Our target is a SaV-like protein from an uncultured Caudovirales phage, or possibly one domain of it. The site is a helical surface that mixes polar, charged and hydrophobic side chains, and the binder is a nanobody. Structures and outcomes here are all computed rather than measured, so any effect on binding may be mistaken.

Target sequence: MSFFVKKAEPKEIKIPQRIRNLDRASLLQWFDNSIMSLGASFDKWRYHDGPIGEVDDAIIALNNIWEELQGRVDAHN

Starting nanobody: DVQLVESGGGLVQPGGSLRLSCAASGDSFGIYLMGWYRQAPGKQRELVATIAGSGSAIYADSVKGRFTISRDNAKNTVYLQMNSLRPEDTAVYYCNASRLRANLEPISYWGQGTLVTVSS

A model of the two together, with the target as the first chain:
């Protein structure tokens, strides 16, 4: 137990402090924007020869914001 | 890259109205969180309003009920309708386009600003 320092603390190390400091309304707005970004980047890749890296960025950003939202709910339990 | 050009600033009396526009050029306007910030002389730049691609908007408390942010994704333009202007609204207003990379680092682009002066 005393030497679990090799393991990163769950959400605090993985998610930047900038994101963890956002109020709920701002975090939800970024989540909403990430949904729109995923749709737009996917259409661009699929139909307009857009870069798949934008789709990847959108998926990863969306997932990380979702993890922060879930972490706030779980922390109350 | 995204380039942003603000317009619509000027001199207006207290109680008056102005509409700011920010024209964006570059690719993928719809993926950016768009916003207006302002900076008064001797003060830090502060958030005024942000709007997501969906139209979801957030406002600073000091402007709620007086200012309205909107966007037209077909025209790559974001607007700030400013009503019931007060001398305290005097500032350079900046347009911002932001998105998050996969590692959640922000990428932001700023316009050069447009001056709004509210004075008798």
């Amino acid at each position: 137990m005393s030497f679990f320092v090799k393991k990163a603390e769950p959400k605090e190390i993985k998610i930047p402090q900038r994101i963890r400091n956002l109020d709920r309304a701002s975090l939800l707005q970024w989540f909403d924007n990430s949904i729109m970004s995923l749709g737009a980047s996917f259409d661009k890749w699929r139909y307009h020869d857009g870069p798949i890296g934008e789709v990847d960025d959108a998926i990863i950003a969306l997932n990380n914001i979702w993890e922060e939202l879930q972490g706030r709910v779980d922390a109350h339990n | 890259d995204v380039q942003l050009v603000e317009s619509g600033g000027g001199l207006v009396q207290p109680g008056g109205s102005l509409r700011l526009s920010c024209a964006a050029s570059g690719d993928s306007f719809g993926i950016y969180l768009m916003g207006w910030y302002r900076q008064a002389p001797g003060k830090q730049r502060e958030l005024v309003a942000t709007i997501a691609g969906s139209g979801s908007a957030i406002y600073a408390d000091s402007v709620k009920g007086r200012f309205t942010i909107s966007r037209d994704n077909a025209k790559n333009t974001v607007y700030l309708q400013m009503n019931s202007l007060r001398p305290e609204d005097t500032a350079v207003y900046y347009c911002n386009a932001s998105r998050l990379r996969a590692n959640l680092e922000p990428i932001s682009y700023w316009g050069q600003g447009t001056l709004v002066t509210v004075s008798s």

Numbering runs sequentially along each chain, without an antibody scheme. At the outset, the binder's CDR1 reaches the target's Trp30, Asn33, Ser37 and Lys44. CDR2 lies along target Gln29 and Asn33, while CDR3 meets target Arg18, Trp30 and Asp57. Each step makes substitutions in the reference, the best design so far, and is compared with it.

## Step 1: T50Y and L100Y

We begin with T50Y in CDR2 and L100Y in CDR3, which together are predicted to impair binding. In the reference, binder Thr50 hydrogen-bonds to target Gln29, and binder Leu100 rests against target Trp30. The variant cannot be placed reliably. Either tyrosine could be too bulky, and we keep neither.

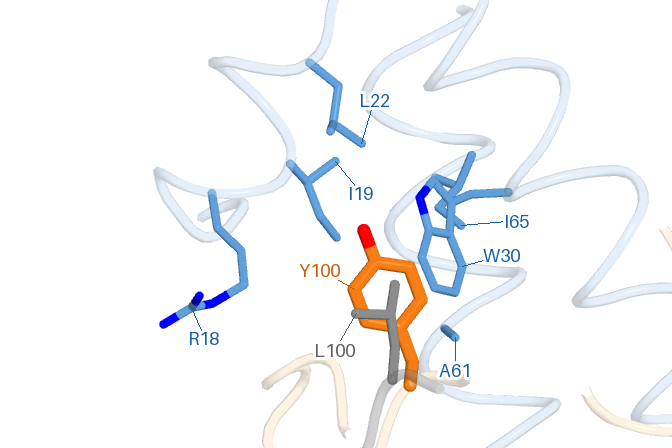
L100Y near target Arg18, Trp30 and Ala61, with the old side chain gray, the new one orange and target residues blue. Each close-up shows one of several predicted models, with close polar atoms joined by dashes; a bond that most other predictions lack is treated as absent in the text.

## Step 2: L33T and R101I

L33T in CDR1, with R101I in CDR3, comes out behind in the prediction. Binder Leu33 packs against target Gln29 and Trp30. The shorter threonine keeps Trp30 and hydrogen-bonds to target Asn33, but gives up Gln29. Binder position 101 only grazes the target either way, and binder Asp27 loses its salt bridge to target Lys44. The reference stays.

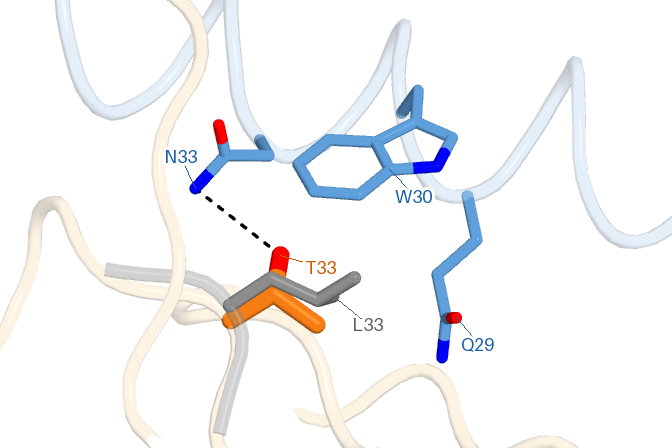
L33T beside target Gln29, Trp30 and Asn33.

## Step 3: T50S and I51V

Two CDR2 substitutions, T50S and I51V, are predicted to be harmless, with no real gain. Serine retains threonine's hydroxyl and its hydrogen bonding to target Gln29, while binder position 51 remains marginal. The trimmed methyl groups seem dispensable, but we leave the reference as it is.

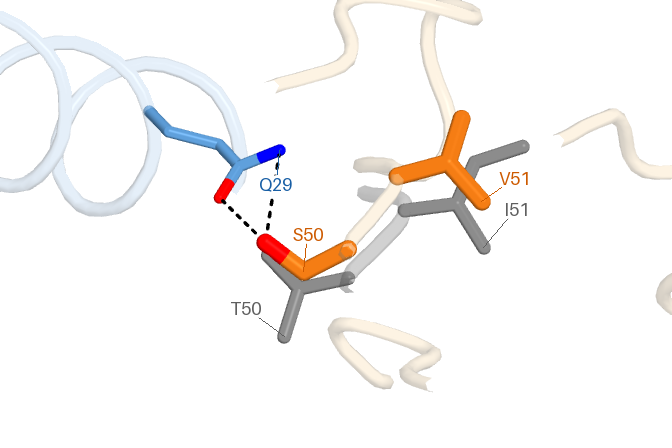
T50S and I51V next to target Gln29.

## Step 4: T50I

For T50I alone, the predicted effect is negative, and no dependable complex emerges. Isoleucine is branched like threonine but has no hydroxyl to offer target Gln29. Since serine is tolerated, this CDR2 position probably needs a small polar side chain. Thr50 remains.

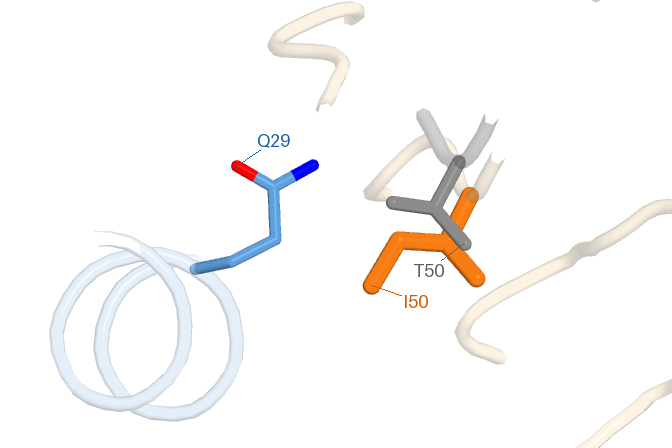
T50I facing target Gln29.

## Step 5: L33D and L104F

Combining L33D in CDR1 with L104F in CDR3 is predicted to be very harmful. The original leucines pack against the target, position 33 at Gln29 and Trp30, and position 104 around Pro16 and Ile19. The variant's placement is uncertain. Burying a charge beside tryptophan could be costly, though the phenylalanine may contribute, and both are dropped.

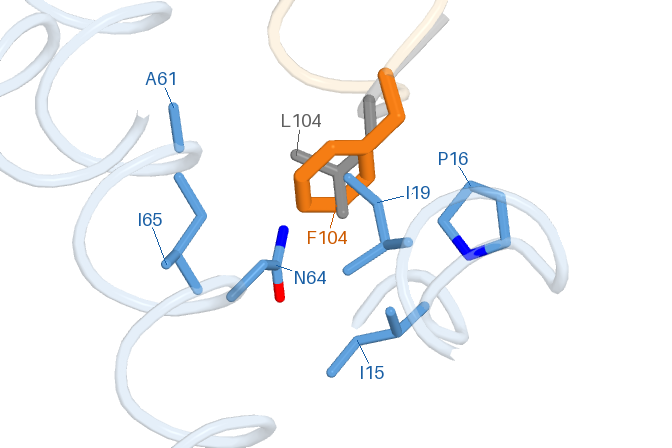
L104F among target Pro16, Ile19, Ala61 and Asn64.

## Step 6: I31L and L100F

I31L in CDR1, with L100F in CDR3, is predicted to improve binding. Binder Leu31 preserves the backbone hydrogen bonds to target Asn33 and Ser37, and extends its packing from Ser37 to Glu54. Binder Phe100 keeps target Trp30 and also reaches Arg18 and Ala61. Both appear to cover more surface, so we cannot divide the credit. The pair enters the reference.

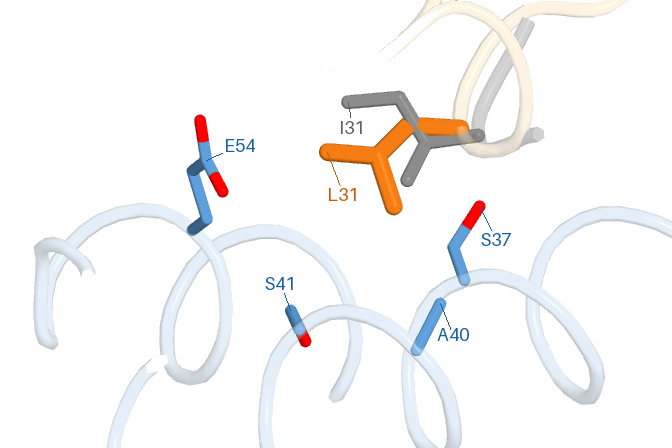
I31L beside target Ser37, Ala40, Ser41 and Glu54.

## Step 7: S98P

S98P in CDR3 comes out far behind in the prediction. Binder Ser98 sits against target Trp30, whereas the proline variant yields no trustworthy arrangement. Proline restricts the backbone and removes its amide hydrogen, which may distort the loop. We keep serine.

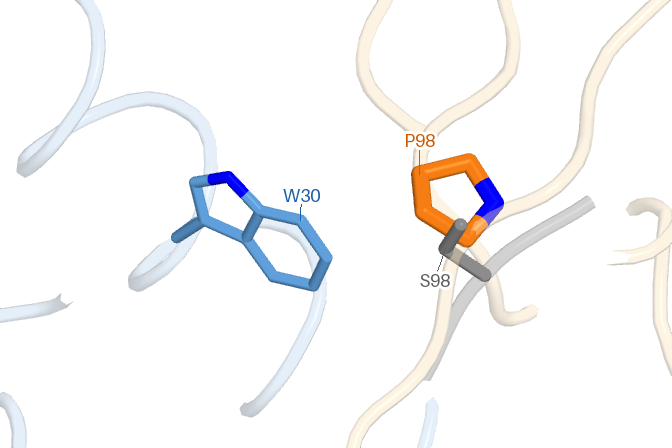
S98P next to target Trp30.

## Step 8: S98V and F100T

The CDR3 pair S98V and F100T is predicted to impair binding severely. Both original residues touch target Trp30, and the variant has no convincing fit. Valine may crowd the serine's place, and threonine cannot span a phenyl ring's surface. Neither is retained.

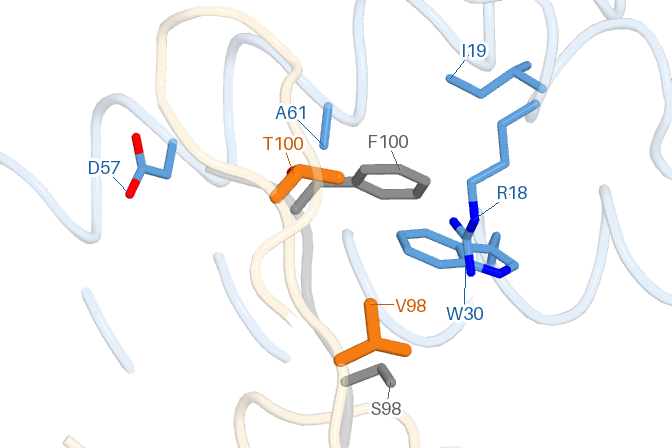
S98V and F100T near target Arg18, Trp30 and Ala61.

## Step 9: L33T

With L33T by itself, the predicted effect is strongly negative. In CDR1, Leu33 now packs against target Gln29, Trp30 and Asn33, and with threonine the complex is no longer well defined. This position seems to need a longer, nonpolar side chain, so leucine stays.

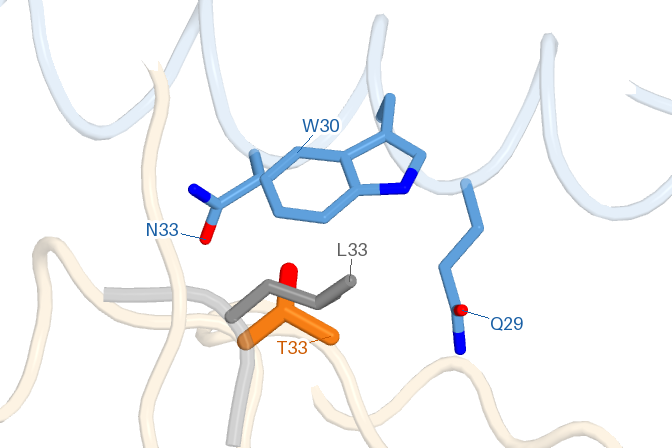
L33T against target Gln29, Trp30 and Asn33.

## Step 10: I58Q and S98N

I58Q in CDR2 and S98N in CDR3 are together predicted to be very harmful. Binder Gln58 loses isoleucine's packing against target Ser26 but adds hydrogen bonds to Gln29 and the Ala25 backbone. Binder Asn98 still touches target Trp30. These contacts do not explain so large a setback, and the reference stands.

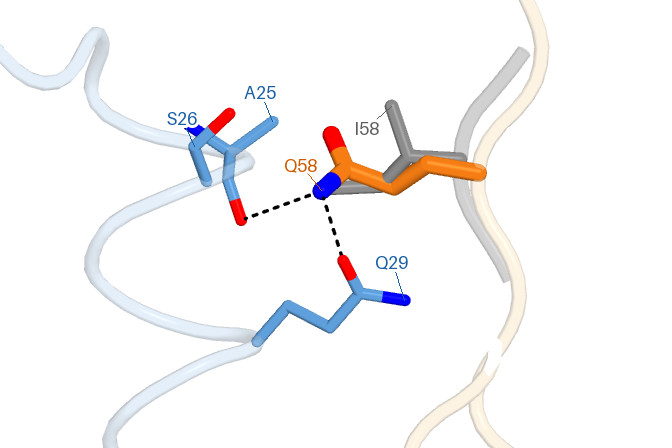
I58Q beside target Ala25, Ser26 and Gln29.

## Step 11: L33T and S56T

Pairing L33T in CDR1 with S56T in CDR2 lands far behind in the prediction. Binder Ser56 ordinarily makes a backbone hydrogen bond to target Gln29, but this variant cannot be positioned with confidence. L33T alone does similar damage, so we learn little about S56T and keep neither.

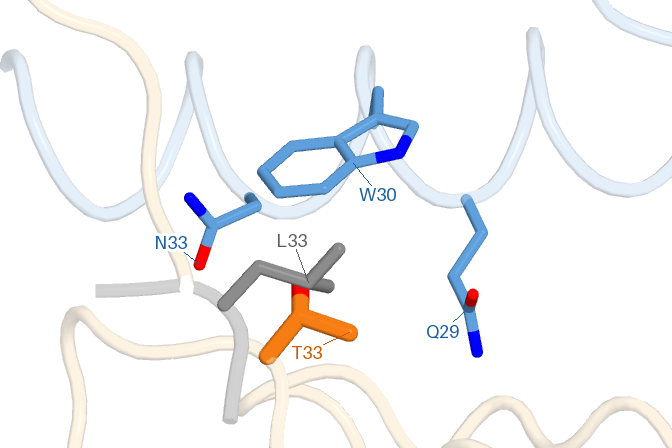
L33T with target Gln29, Trp30 and Asn33.

## Step 12: S28R and F100Q

S28R in CDR1, alongside F100Q in CDR3, is predicted to impair binding greatly. Binder Ser28 hydrogen-bonds to target Lys44, where arginine might bring like charges together. Glutamine, meanwhile, removes the ring beside target Trp30. Without a reliable complex, either explanation is possible, and both substitutions are discarded.

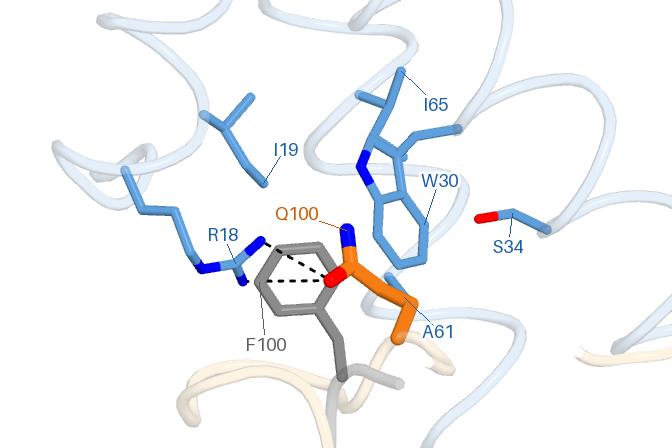
F100Q near target Arg18, Ile19, Trp30 and Ala61.

## Step 13: L104F

On its own, L104F in CDR3 has a negative predicted effect. The ring keeps leucine's packing against target Pro16, Ile60 and Asn64 and adds Ile19 and Ala61. Wider contact evidently need not mean a better fit, perhaps because the bulk strains the loop. Leucine remains.

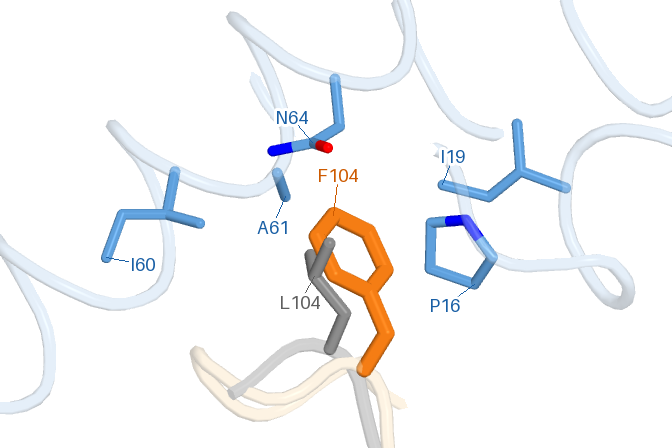
L104F among target Pro16, Ile19, Ile60, Ala61 and Asn64.

## Step 14: L33M

L33M in CDR1 is predicted to be helpful. Methionine touches the same target residues as leucine: Gln29, Trp30 and Asn33. Its longer, flexible, nonpolar chain may settle more closely against them, which would also fit the poor showing of threonine and aspartate. Met33 joins the reference.

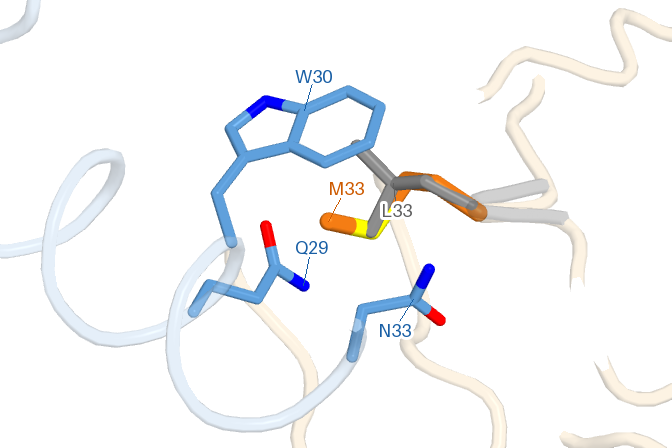
L33M against target Gln29, Trp30 and Asn33.

## Step 15: L31R and S54A

L31R in CDR1 with S54A in CDR2 comes out far behind in the prediction. Binder Arg31 forms a salt bridge with target Glu54 but loses the backbone hydrogen bond to Ser37. Binder Ala54 packs against target Met36, as serine does. Elsewhere, binder Ser28 releases target Lys44 and Glu54, and binder Arg99 releases target Asp57. The new charge pair apparently fails to repay those losses, so we pass on both.

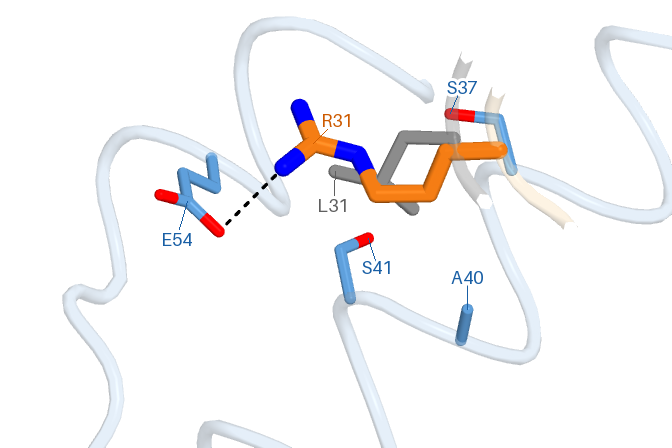
L31R beside target Ser37, Ala40, Ser41 and Glu54.

## Step 16: Y32R and I58T

For Y32R in CDR1 and I58T in CDR2, the predicted effect is strongly negative. Binder Tyr32 only brushes target Asn33, while binder Ile58 packs against target Ala25 and Gln29. No credible complex results, leaving us unable to separate the new charge from the reduced hydrophobic surface. The reference is unchanged.

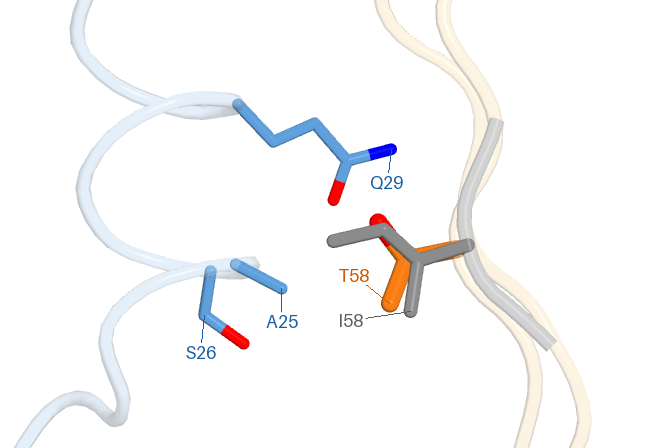
I58T near target Ala25, Ser26 and Gln29.

## Step 17: Y32D

The single substitution Y32D in CDR1 is predicted to be very harmful. Aspartate, like tyrosine, hardly meets target Asn33. Yet binder Ser28 loses its hydrogen bonds to target Lys44 and Glu54, and binder Arg99 its salt bridge to target Asp57. The tyrosine may therefore support the loops from behind, and we retain it.

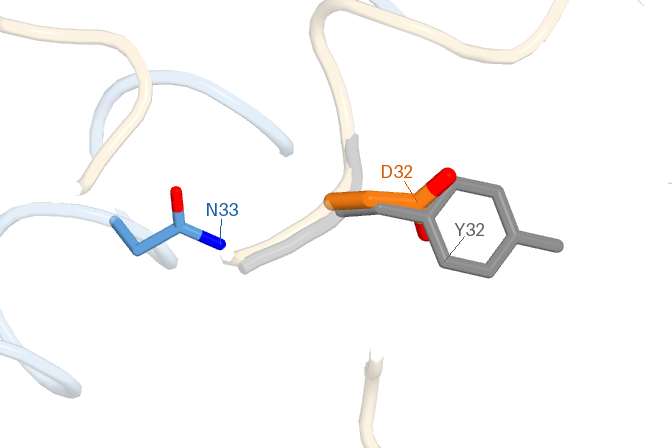
Y32D next to target Asn33.

## Step 18: G53N and L104V

G53N in CDR2, with L104V in CDR3, comes out ahead in the prediction. Glycine offers only a backbone hydrogen bond to target Asn33. Asparagine keeps it, adds side-chain hydrogen bonds to target Asn33 and Ser37, and packs against Asn33 and Met36. Binder Val104 gives up leucine's contacts around target Pro16 and has no lasting partner. The new polar network is the likelier benefit, though it is not tested alone. Both enter the reference.

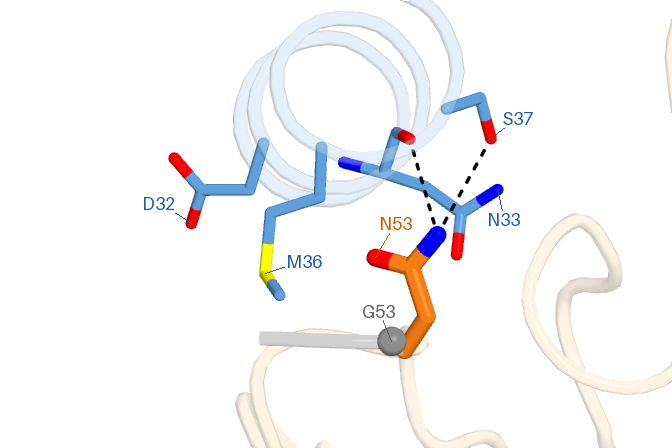
G53N among target Asp32, Asn33, Met36 and Ser37.

## Step 19: A57T and P106I

A57T in CDR2 and P106I in CDR3 leave predicted binding about the same. Binder position 57 still only skims target Gln29, and isoleucine takes over proline's packing against target Arg18. Binder Val104 gains contacts while binder Glu105 loses its salt bridge to Arg18, changes that may offset each other. We keep the reference.

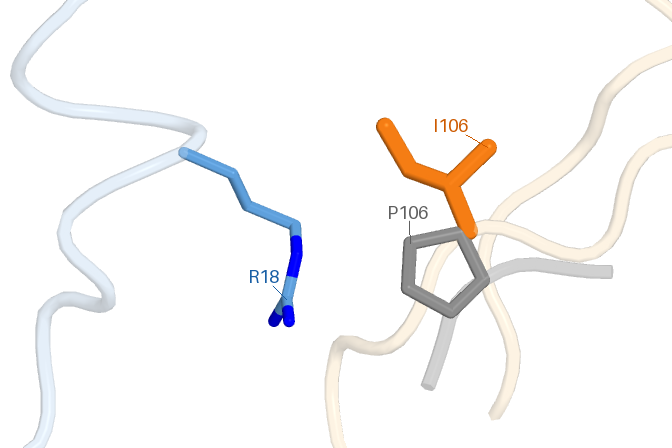
P106I beside target Arg18.

## What this target wants

The best design is the one from step 18, carrying I31L, L33M, G53N, L100F and L104V. It comes out far ahead of the start in the prediction, with a confidently modelled interface.

Final nanobody: DVQLVESGGGLVQPGGSLRLSCAASGDSFGLYMMGWYRQAPGKQRELVATIANSGSAIYADSVKGRFTISRDNAKNTVYLQMNSLRPEDTAVYYCNASRFRANVEPISYWGQGTLVTVSS

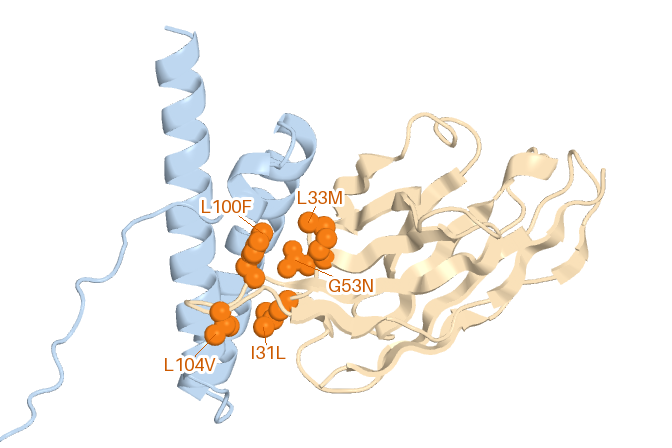
The whole final complex, with the target pale blue, the binder pale orange and side chains that differ from the start as orange spheres.

Around target Trp30, the predictions favor nonpolar cover from the binder: flexible methionine at 33 and phenylalanine at 100, with a small serine at 98. Target Gln29 suits a small hydroxyl-bearing residue at binder position 50, with Ile58 packed nearby. Target Asn33 and Ser37 take hydrogen bonds from binder Asn53 and the backbone of Leu31. The favored design also pairs binder Ser28 with target Lys44 and Glu54, binder Arg99 with target Asp57, and binder Glu105 with target Arg18.

On the binder, the predictions argue against short polar residues at 33, isoleucine at 50, proline at 98 and phenylalanine at 104. Less certainly, since they are only tried in pairs, they disfavor polar residues at 58 and 100 and arginine at 28 and 31. They also favor preserving Tyr32, which seems to matter despite scarcely touching the target.